Biochemist: What stands out on this target is a methionine in its first helix, a greasy, flexible side chain with acidic residues close by in the sequence. The protein is a DNA-binding phage zinc finger domain-containing protein from Nocardiaceae, and the sequence may be just one domain of it. The binder is a nanobody.
Target sequence: MQNLQDVMDHDSALTVSCRDCGAAEGDPCTAPDRNGIRHPLTRFPAHPKRIKRAARIARLQAFDAERAAARAEAGQ
Starting nanobody: QVQLVESGGGLVQAGDSLRLSCAASGRTISNDAMGWFRQALGKEREFVAVIFSSGDRTYYTDSVKGRFTISRDNAKNTVYLQMNSLKPEDTAVYYCARLERLLPGSTPVPDYKFYWGQGTQVTVSS

Predicted complex (target, then binder):
């Protein structure tokens, strides 16, 4: 990978499974060659929907943590 | 507030090895994404290597892959860059960075904030 954004997207995608290629959490995305044998992606860090889903889940987790922190502050 | 101090740079000949160190203070970096970047004269700062906290996954720019190794020593709160088989093209100021993932409220694309060290010069003569 030649640039930092692709590195970040690849690593973030590993936090969720991929619904496009079936990669488990922790496993890189794959695509089949002309013979149907699966290989890691070469042109992209992960399937685009996996990247978007990882970002959405991280944002929801941050929102939940922010709400929990706000309740703790108010309950003082 | 994190402070990052790089050391280990110098003037060497092609084929030599160097190890850069990045000592962090003011914050434990064991759970942080950390990276090395470099800037050659007249060029933009470029990604060299990153180490992530989750499973200590490492990534390299293609031009250094197989020659450079990023590593972390959490007991010393320090990140290293082992540089082997140095080439004149590796000549640059090397910066250590802490990468903080920012989660923008309205956009799905993550953004990152960088906390930079002051840099250490590496010069590789032919």
């Amino acid at each position: 990978m030649q640039n930092l954004q692709d590195v970040m997207d690849h690593d973030s995608a590993l936090t969720v499974s991929c619904r496009d290629c079936g990669a488990a959490e922790g496993d890189p995305c794959t695509a089949p060659d002309r013979n149907g044998i699966r290989h890691p992606l070469t042109r992209f860090p992960a399937h685009p929907k996996r990247i978007k889903r990882a970002a959405r889940i991280a944002r929801l987790q941050a929102f939940d943590a922010e709400r929990a922190a706000a309740r703790a502050e108010a309950g003082q | 507030q994190v402070q990052l101090v790089e050391s280990g740079g110098g003037l060497v000949q092609a084929g030599d090895s160097l190890r850069l160190s990045c000592a962090a203070s003011g914050r434990t970096i064991s759970n942080d994404a950390m990276g090395w970047f470099r800037q050659a004269l007249g060029k933009e700062r470029e990604f060299v290597a990153v180490i992530f906290s989750s499973g200590d996954r490492t990534y390299y720019t293609d031009s250094v892959k197989g020659r450079f190794t990023i590593s972390r020593d959490n007991a010393k709160n320090t990140v290293y860059l082992q540089m082997n088989s140095l080439k004149p093209e590796d000549t640059a100021v090397y910066y250590c960075a802490r990468l903080e993932r920012l989660l923008p409220g309205s956009t799905p694309v993550p953004d990152y904030k960088f906390y930079w060290g002051q840099g250490t010069q590496v010069t590789v003569s032919s």
How does the starting design meet that methionine?

Structural biologist: Numbering runs sequentially along each chain, so these are not standard antibody numbers. The methionine is the target's M8, and the binder's F52 (CDR2), L99 and Y112 (both CDR3) press against it. Nearby, the binder's R57 forms a salt bridge with the target's D11, and its Y59 hydrogen-bonds to the target's H10 and D11. All of this is computed, not measured: the structures are models, and each change in binding reflects how a structure prediction model rates that mutant's interface.

Biochemist: What is the net effect on binding when the starting design is altered by A to I at position 33 in CDR1, S to A at position 53 in CDR2 and Y to F at position 112 in CDR3?

Structural biologist: A net gain in predicted binding, so all three mutations carry forward. A33 and S53 had no lasting contact with the target. I33 now reaches M8, while A53 still touches nothing. F112 keeps M8 and adds L4 and Q5. The unchanged R101 also gains a side-chain hydrogen bond to the backbone of M8, and P104 meets A55. More greasy surface around M8 probably helps, but the mutant can't say which mutation matters.

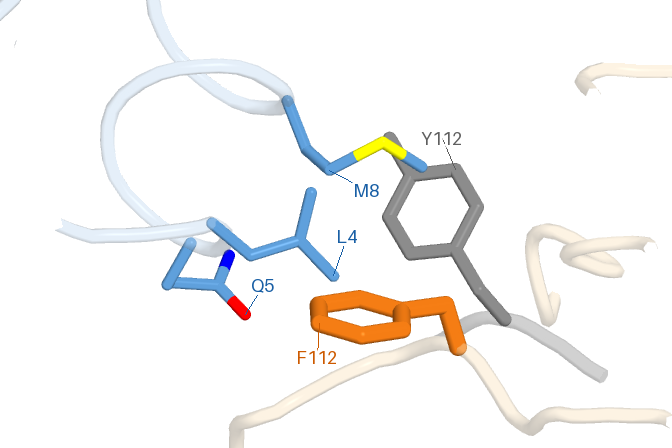
Y to F at position 112, with the old side chain in gray, the new one in orange and the target's L4, Q5 and M8 in blue. Here and below, any dashes link polar atoms that lie close in one sampled model; the description keeps to bonds found in a majority of the models.

Biochemist: Before I put the next mutant on the order sheet, tell me: do Y to F at position 59 in CDR2, with R to K at position 101 and S to N at position 106 in CDR3, hurt binding to the target?

Structural biologist: Yes, binding is predicted to suffer badly, and the current lead stands. In the lead, Y59 lies against M1, V7, H10 and D11 and hydrogen-bonds to the last two. R101 holds the backbone of M8, and S106 sits loosely near the target's R59. The model can't place this mutant reliably, so its new contacts are unreadable. One likely factor is that phenylalanine has no hydroxyl with which to replace the tyrosine's hydrogen bonds.

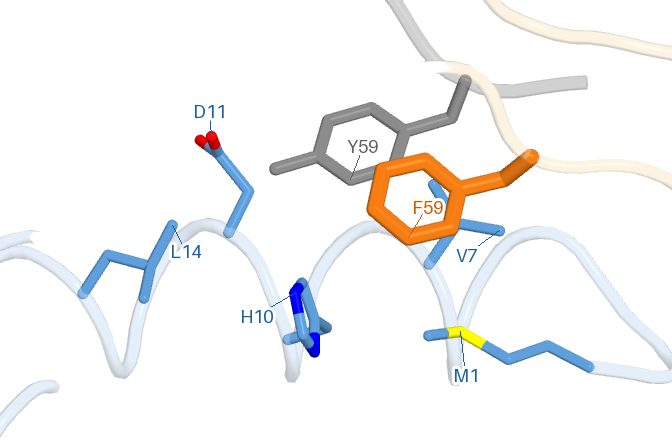
Y to F at position 59, shown with the target's M1, V7, H10, D11 and L14.

Biochemist: Claim: the mutant with F to L at position 52 in CDR2, plus V to I at position 109 and D to L at position 111 in CDR3, is a better binder than the current lead. Agree or disagree?

Structural biologist: Disagree; it is predicted to bind far worse, so the lead is unchanged. F52 covers V7, M8 and D11, D111 hydrogen-bonds to the target's Q5, and V109 only grazes Q5. Again the model gives no dependable placement. Leucine at 111 can't make that side-chain hydrogen bond, which may contribute, but the three effects can't be separated.

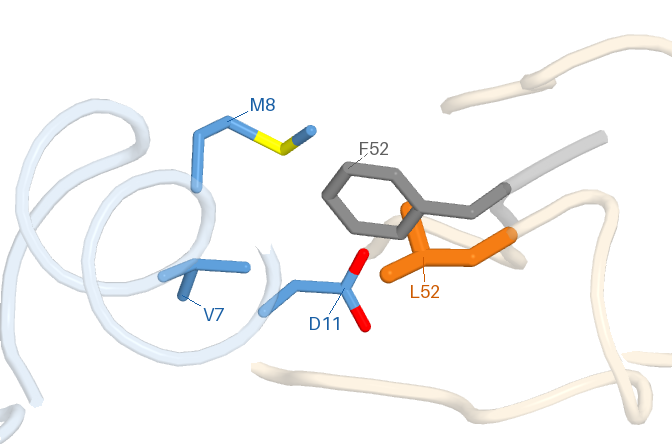
F to L at position 52, shown with the target's V7, M8 and D11.

Biochemist: Would Y to N at position 59, L to N at position 103 and F to R at position 114 together give a stronger or a weaker candidate for binding the target?

Structural biologist: Weaker, by a wide margin in the prediction, and the lead stays. Y59 has the broad contacts already described, L103 in CDR3 lightly touches A62, and F114, also in CDR3, rests on L4. The mutant's pose is too uncertain to read. All three mutations swap greasy or aromatic surface for polar or charged groups, a plausible reason for the loss at a largely greasy interface.

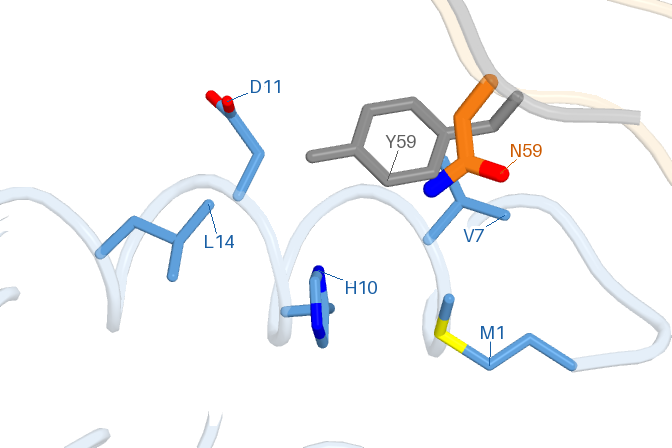
Y to N at position 59, shown with the target's M1, V7, H10, D11 and L14.

Biochemist: Determine whether binding rises after Y to H at position 59, L to W at position 103 and F to Y at position 112.

Structural biologist: No, it is predicted to fall, though less drastically, and none of the three is kept. W103 does gain ground, reaching A55, A58 and R59 on the target. But H59 keeps only V7, Y112 keeps only M8, and R101 and P104 lose their contacts with M8 and A55. The new tryptophan surface apparently doesn't repay those losses.

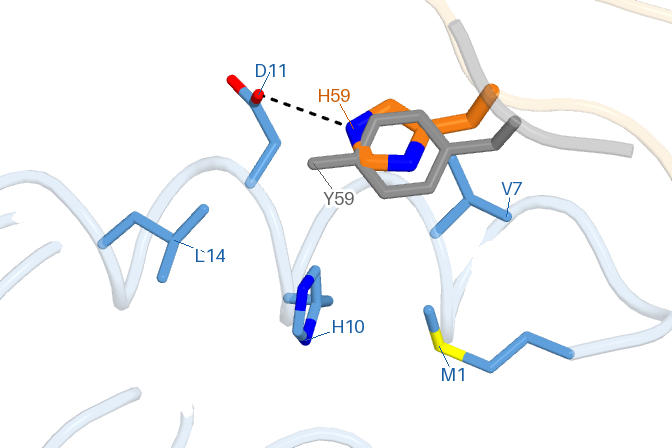
Y to H at position 59, shown with the target's M1, V7, H10, D11 and L14.

Biochemist: Would F to Y at position 52, S to D at position 106 and D to S at position 111 make the binder better?

Structural biologist: Probably not; it looks far worse in the prediction, and the lead holds. At stake are F52's cover over V7, M8 and D11, and D111's hydrogen bond to Q5. S106 contributes little. The modelled pose is unreliable, so the contacts don't show which mutation does the damage.

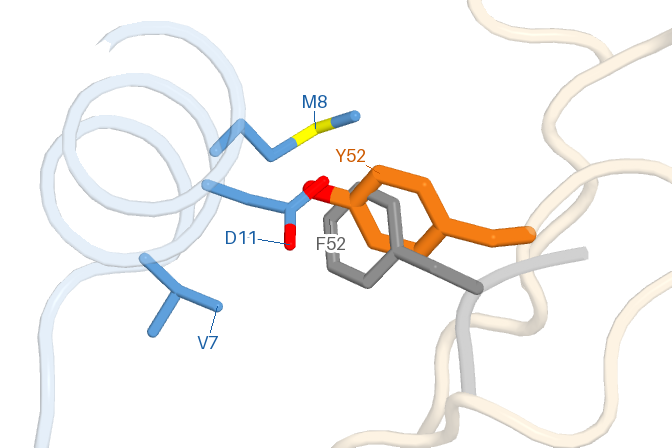
F to Y at position 52, shown with the target's V7, M8 and D11.

Biochemist: What is the net effect on binding when the current lead takes I to L at position 33, R to T at position 101 and P to K at position 110 in CDR3?

Structural biologist: A net gain in predicted binding, and all three mutations carry forward. L33 stays against M8. T101 loses R101's contacts with M8, and K110 touches nothing lasting. S106 gains a hydrogen bond to D9 and P104 shifts from A55 to R59, while F52 lets go of V7 and Y59 drops its hydrogen bond to H10. With contacts both won and lost, the contacts don't explain the gain.

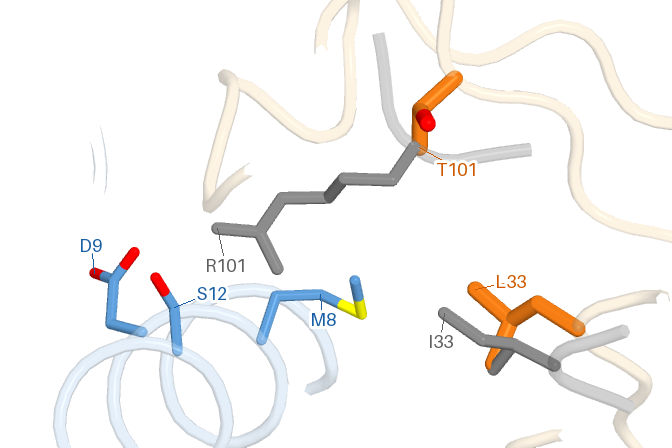
R to T at position 101 and I to L at position 33, shown with the target's M8, D9 and S12.

Biochemist: Before I put T to R at position 101 on the order sheet, tell me: does it hurt binding to the target?

Structural biologist: No, it is actually predicted to help, so R101 returns and is carried forward. Neither T101 nor the new R101 has a lasting contact. Elsewhere, F52 regains V7, the backbones of Y60 and the target's M1 hydrogen-bond, and T107 reaches M8, while P104 and S106 lose some contacts. A positive charge near this acidic stretch may help from a distance, but that is only an inference.

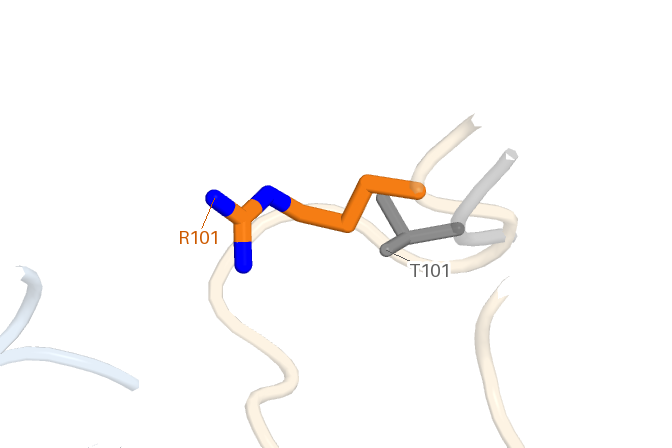
T to R at position 101, with no target residue close enough to be drawn.

Biochemist: Claim: the mutant with R to K at position 57 in CDR2, plus T to H at position 107 and V to H at position 109 in CDR3, is a better binder than the current lead. Agree or disagree?

Structural biologist: Disagree; it is predicted to bind far worse, and the lead remains. K57 keeps the salt bridge with D11. T107, though, had contacts with M8 and D9, a side-chain hydrogen bond to D9 and a backbone one to Q5, and H107 has none of these. V109 lay on L4 and Q5 with its own backbone hydrogen bond to Q5, and H109 only grazes Q5. The loss seems to follow the CDR3 pair, whose shares can't be divided.

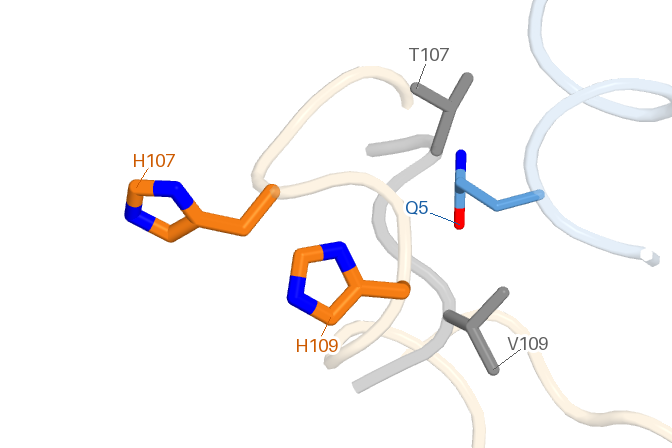
T to H at position 107 and V to H at position 109, with the old binder laid onto the new pose and the target's Q5 shown.

Biochemist: Would F to S at position 112 give a stronger or a weaker candidate for binding the target?

Structural biologist: Weaker, and much so in the prediction, so F112 stays. F112 sits against M8, which S112 hardly reaches. Y60 and D62 also lose their backbone hydrogen bonds to the target's M1. Serine is small and polar, probably a poor partner for a greasy methionine. As a lone mutation, it ties the loss to this position.

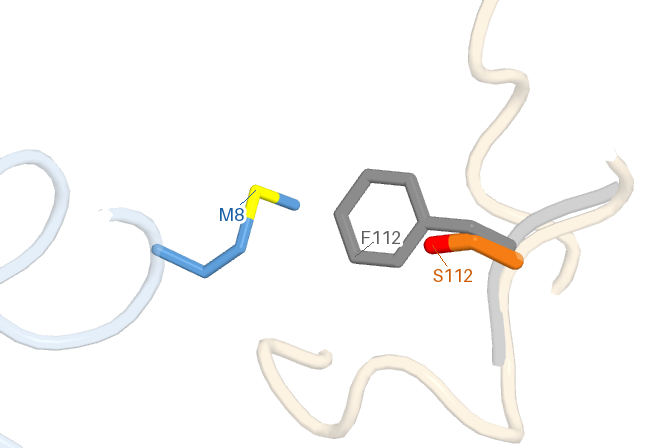
F to S at position 112, shown with the target's M8.

Biochemist: Determine whether binding rises after F to N at position 52, L to Y at position 99 and P to L at position 108, the last two in CDR3.

Structural biologist: No, it is predicted to fall sharply, and the lead is kept. F52 covers V7, M8 and D11, L99 rests on L4, and P108 sits at the edge of Q5. The mutant has no trustworthy pose. Asparagine offers far less greasy surface than phenylalanine, a possible part of the loss, but three mutations came together.

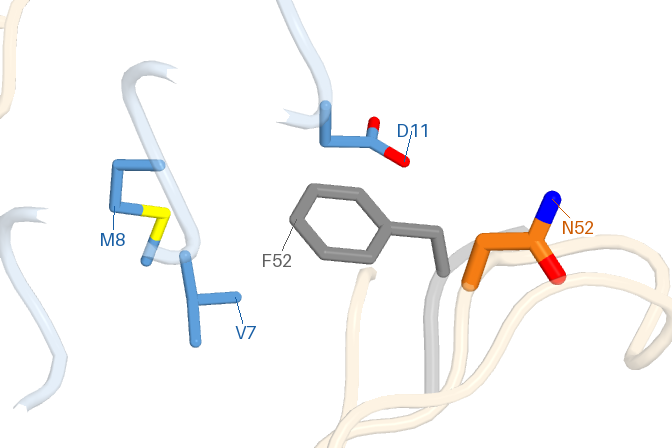
F to N at position 52, with the mutant laid onto the earlier design's pose and the target's V7, M8 and D11 shown.

Biochemist: Would F to Y at position 52, R to Y at position 57 and Y to W at position 59 make the binder better?

Structural biologist: Probably not; it looks far worse in the prediction, and none is adopted. Y52 makes plenty of contacts, including hydrogen bonds to H10 and to the backbone of V7. But Y57 touches only L14 and gives up the salt bridge with D11, and W59 loses D11 altogether. R101 picks up a salt bridge with D11, while F47 lets go of N3 and L4. Losing the charge at 57 may matter, but the trio hides each share.

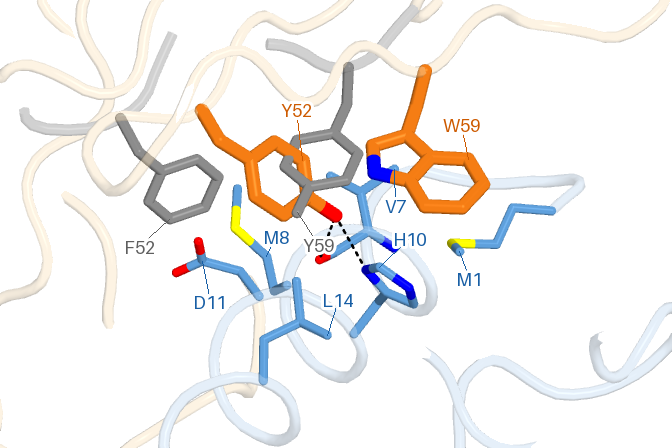
Y to W at position 59 and F to Y at position 52, shown with the target's M1, V7, M8, H10, D11 and L14.

Biochemist: What is the net effect on binding when the current lead takes F to N at position 112?

Structural biologist: A large net loss in predicted binding, so F112 stays again. N112 has no lasting contact with M8, and the backbone hydrogen bonds from Y60 and D62 to M1 vanish too. Like serine, asparagine is polar and lacks the ring, which probably suits M8 poorly.

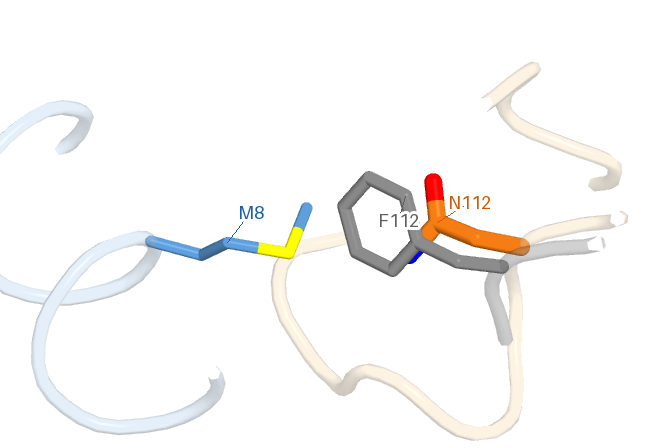
F to N at position 112, shown with the target's M8.

Biochemist: Before I put L to V at position 33 on the order sheet, tell me: does it hurt binding to the target?

Structural biologist: No, it's essentially neutral in the prediction, and the lead keeps L33. The shorter V33 loses M8, but L99 picks it up, which may balance the account.

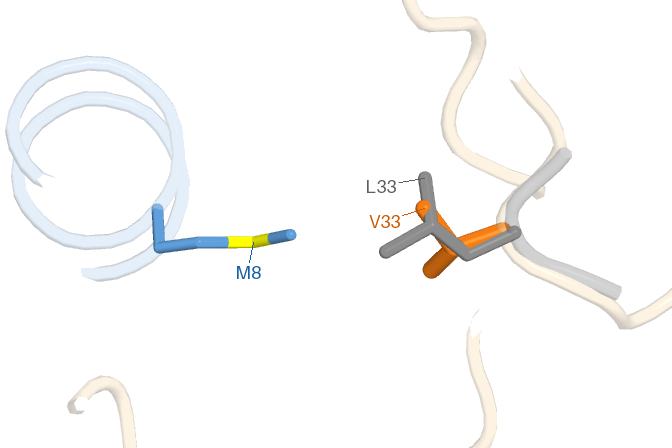
L to V at position 33, shown with the target's M8.

Biochemist: Claim: the mutant with R to Y at position 57, Y to N at position 59 and L to Y at position 99 is a better binder than the current lead. Agree or disagree?

Structural biologist: Disagree; it is predicted to bind far worse, and the lead is untouched. R57's salt bridge and Y59's hydrogen bond both go to D11, and L99 lies on L4. The mutant's pose can't be trusted. Neither Y57 nor N59 carries a positive charge to pair with D11, which may be part of the trouble.

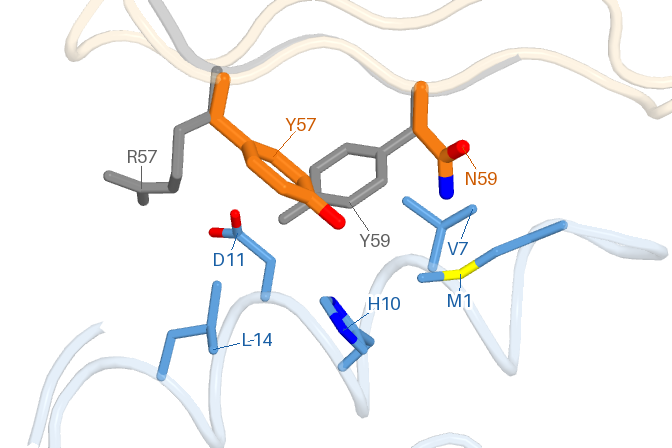
Y to N at position 59 and R to Y at position 57, with the mutant laid onto the earlier design's pose and the target's M1, V7, H10, D11 and L14 shown.

Biochemist: Would Y to D at position 59 give a stronger or a weaker candidate for binding the target?

Structural biologist: Weaker, it seems from the prediction, and Y59 stays. D59 keeps only V7, losing M1, H10 and D11. Placing a negative charge near the acidic D11 is probably unfavorable, and this mutation was made alone.

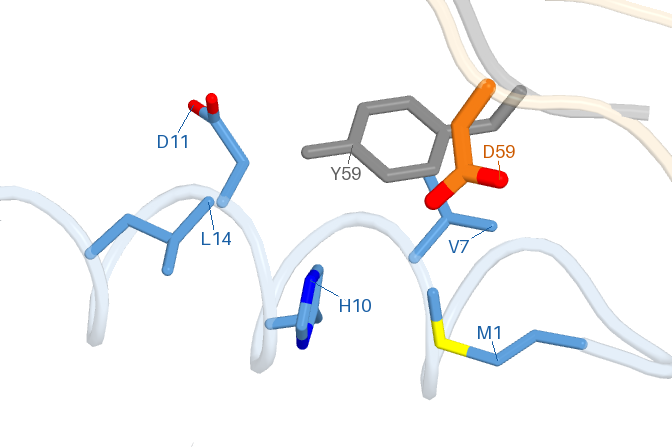
Y to D at position 59, shown with the target's M1, V7, H10, D11 and L14.

Biochemist: So which design is best overall, and how does it differ from the start?

Structural biologist: The lead that regained R101. It differs from the start by L33, A53, K110 and F112, and is predicted to bind far better, with moderate confidence in its modelled interface.
Final design: QVQLVESGGGLVQAGDSLRLSCAASGRTISNDLMGWFRQALGKEREFVAVIFASGDRTYYTDSVKGRFTISRDNAKNTVYLQMNSLKPEDTAVYYCARLERLLPGSTPVKDFKFYWGQGTQVTVSS

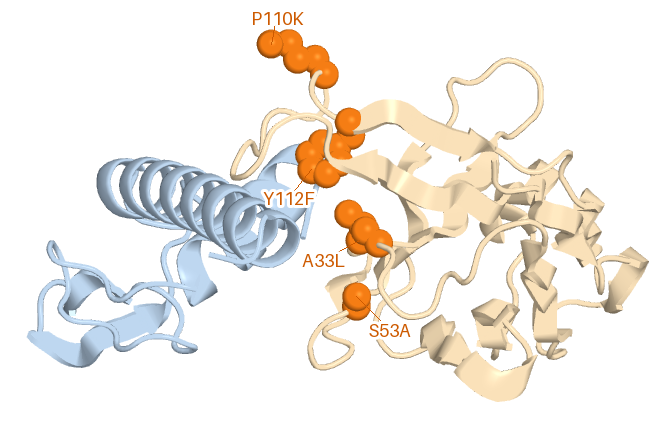
The whole final complex, with the target in pale blue, the binder in pale orange and the side chains that differ from the start as orange spheres.

Biochemist: What does this target want from a binder?

Structural biologist: The predictions favor a greasy, aromatic surface over L4, V7 and M8, edged by groups that satisfy D11. Position 112 gives the clearest lesson: keep phenylalanine against M8 and avoid small polar residues, since serine and asparagine each cost a lot alone. Tyrosine there appeared only in a losing combination. Position 33 is more forgiving, with leucine and valine about equal.

At position 59, tyrosine combines broad contact with a hydrogen bond to D11. Aspartate is worse alone, while phenylalanine, asparagine, histidine and tryptophan all failed in company, so their own costs are unknown. The same doubt covers position 52, where leucine, tyrosine and asparagine never beat phenylalanine. At 57, a positive charge suits D11. Lysine keeps the salt bridge, though its mutant lost. At 101, arginine beats threonine in the later background, even without a lasting contact.

In CDR3, T107 and V109 are worth keeping for their contacts with Q5 and its neighbors, and L99 and F114 for L4, though none was tested alone. Extra contacts aren't enough by themselves: the mutants with W103 and Y52 gained some and were still predicted to bind worse.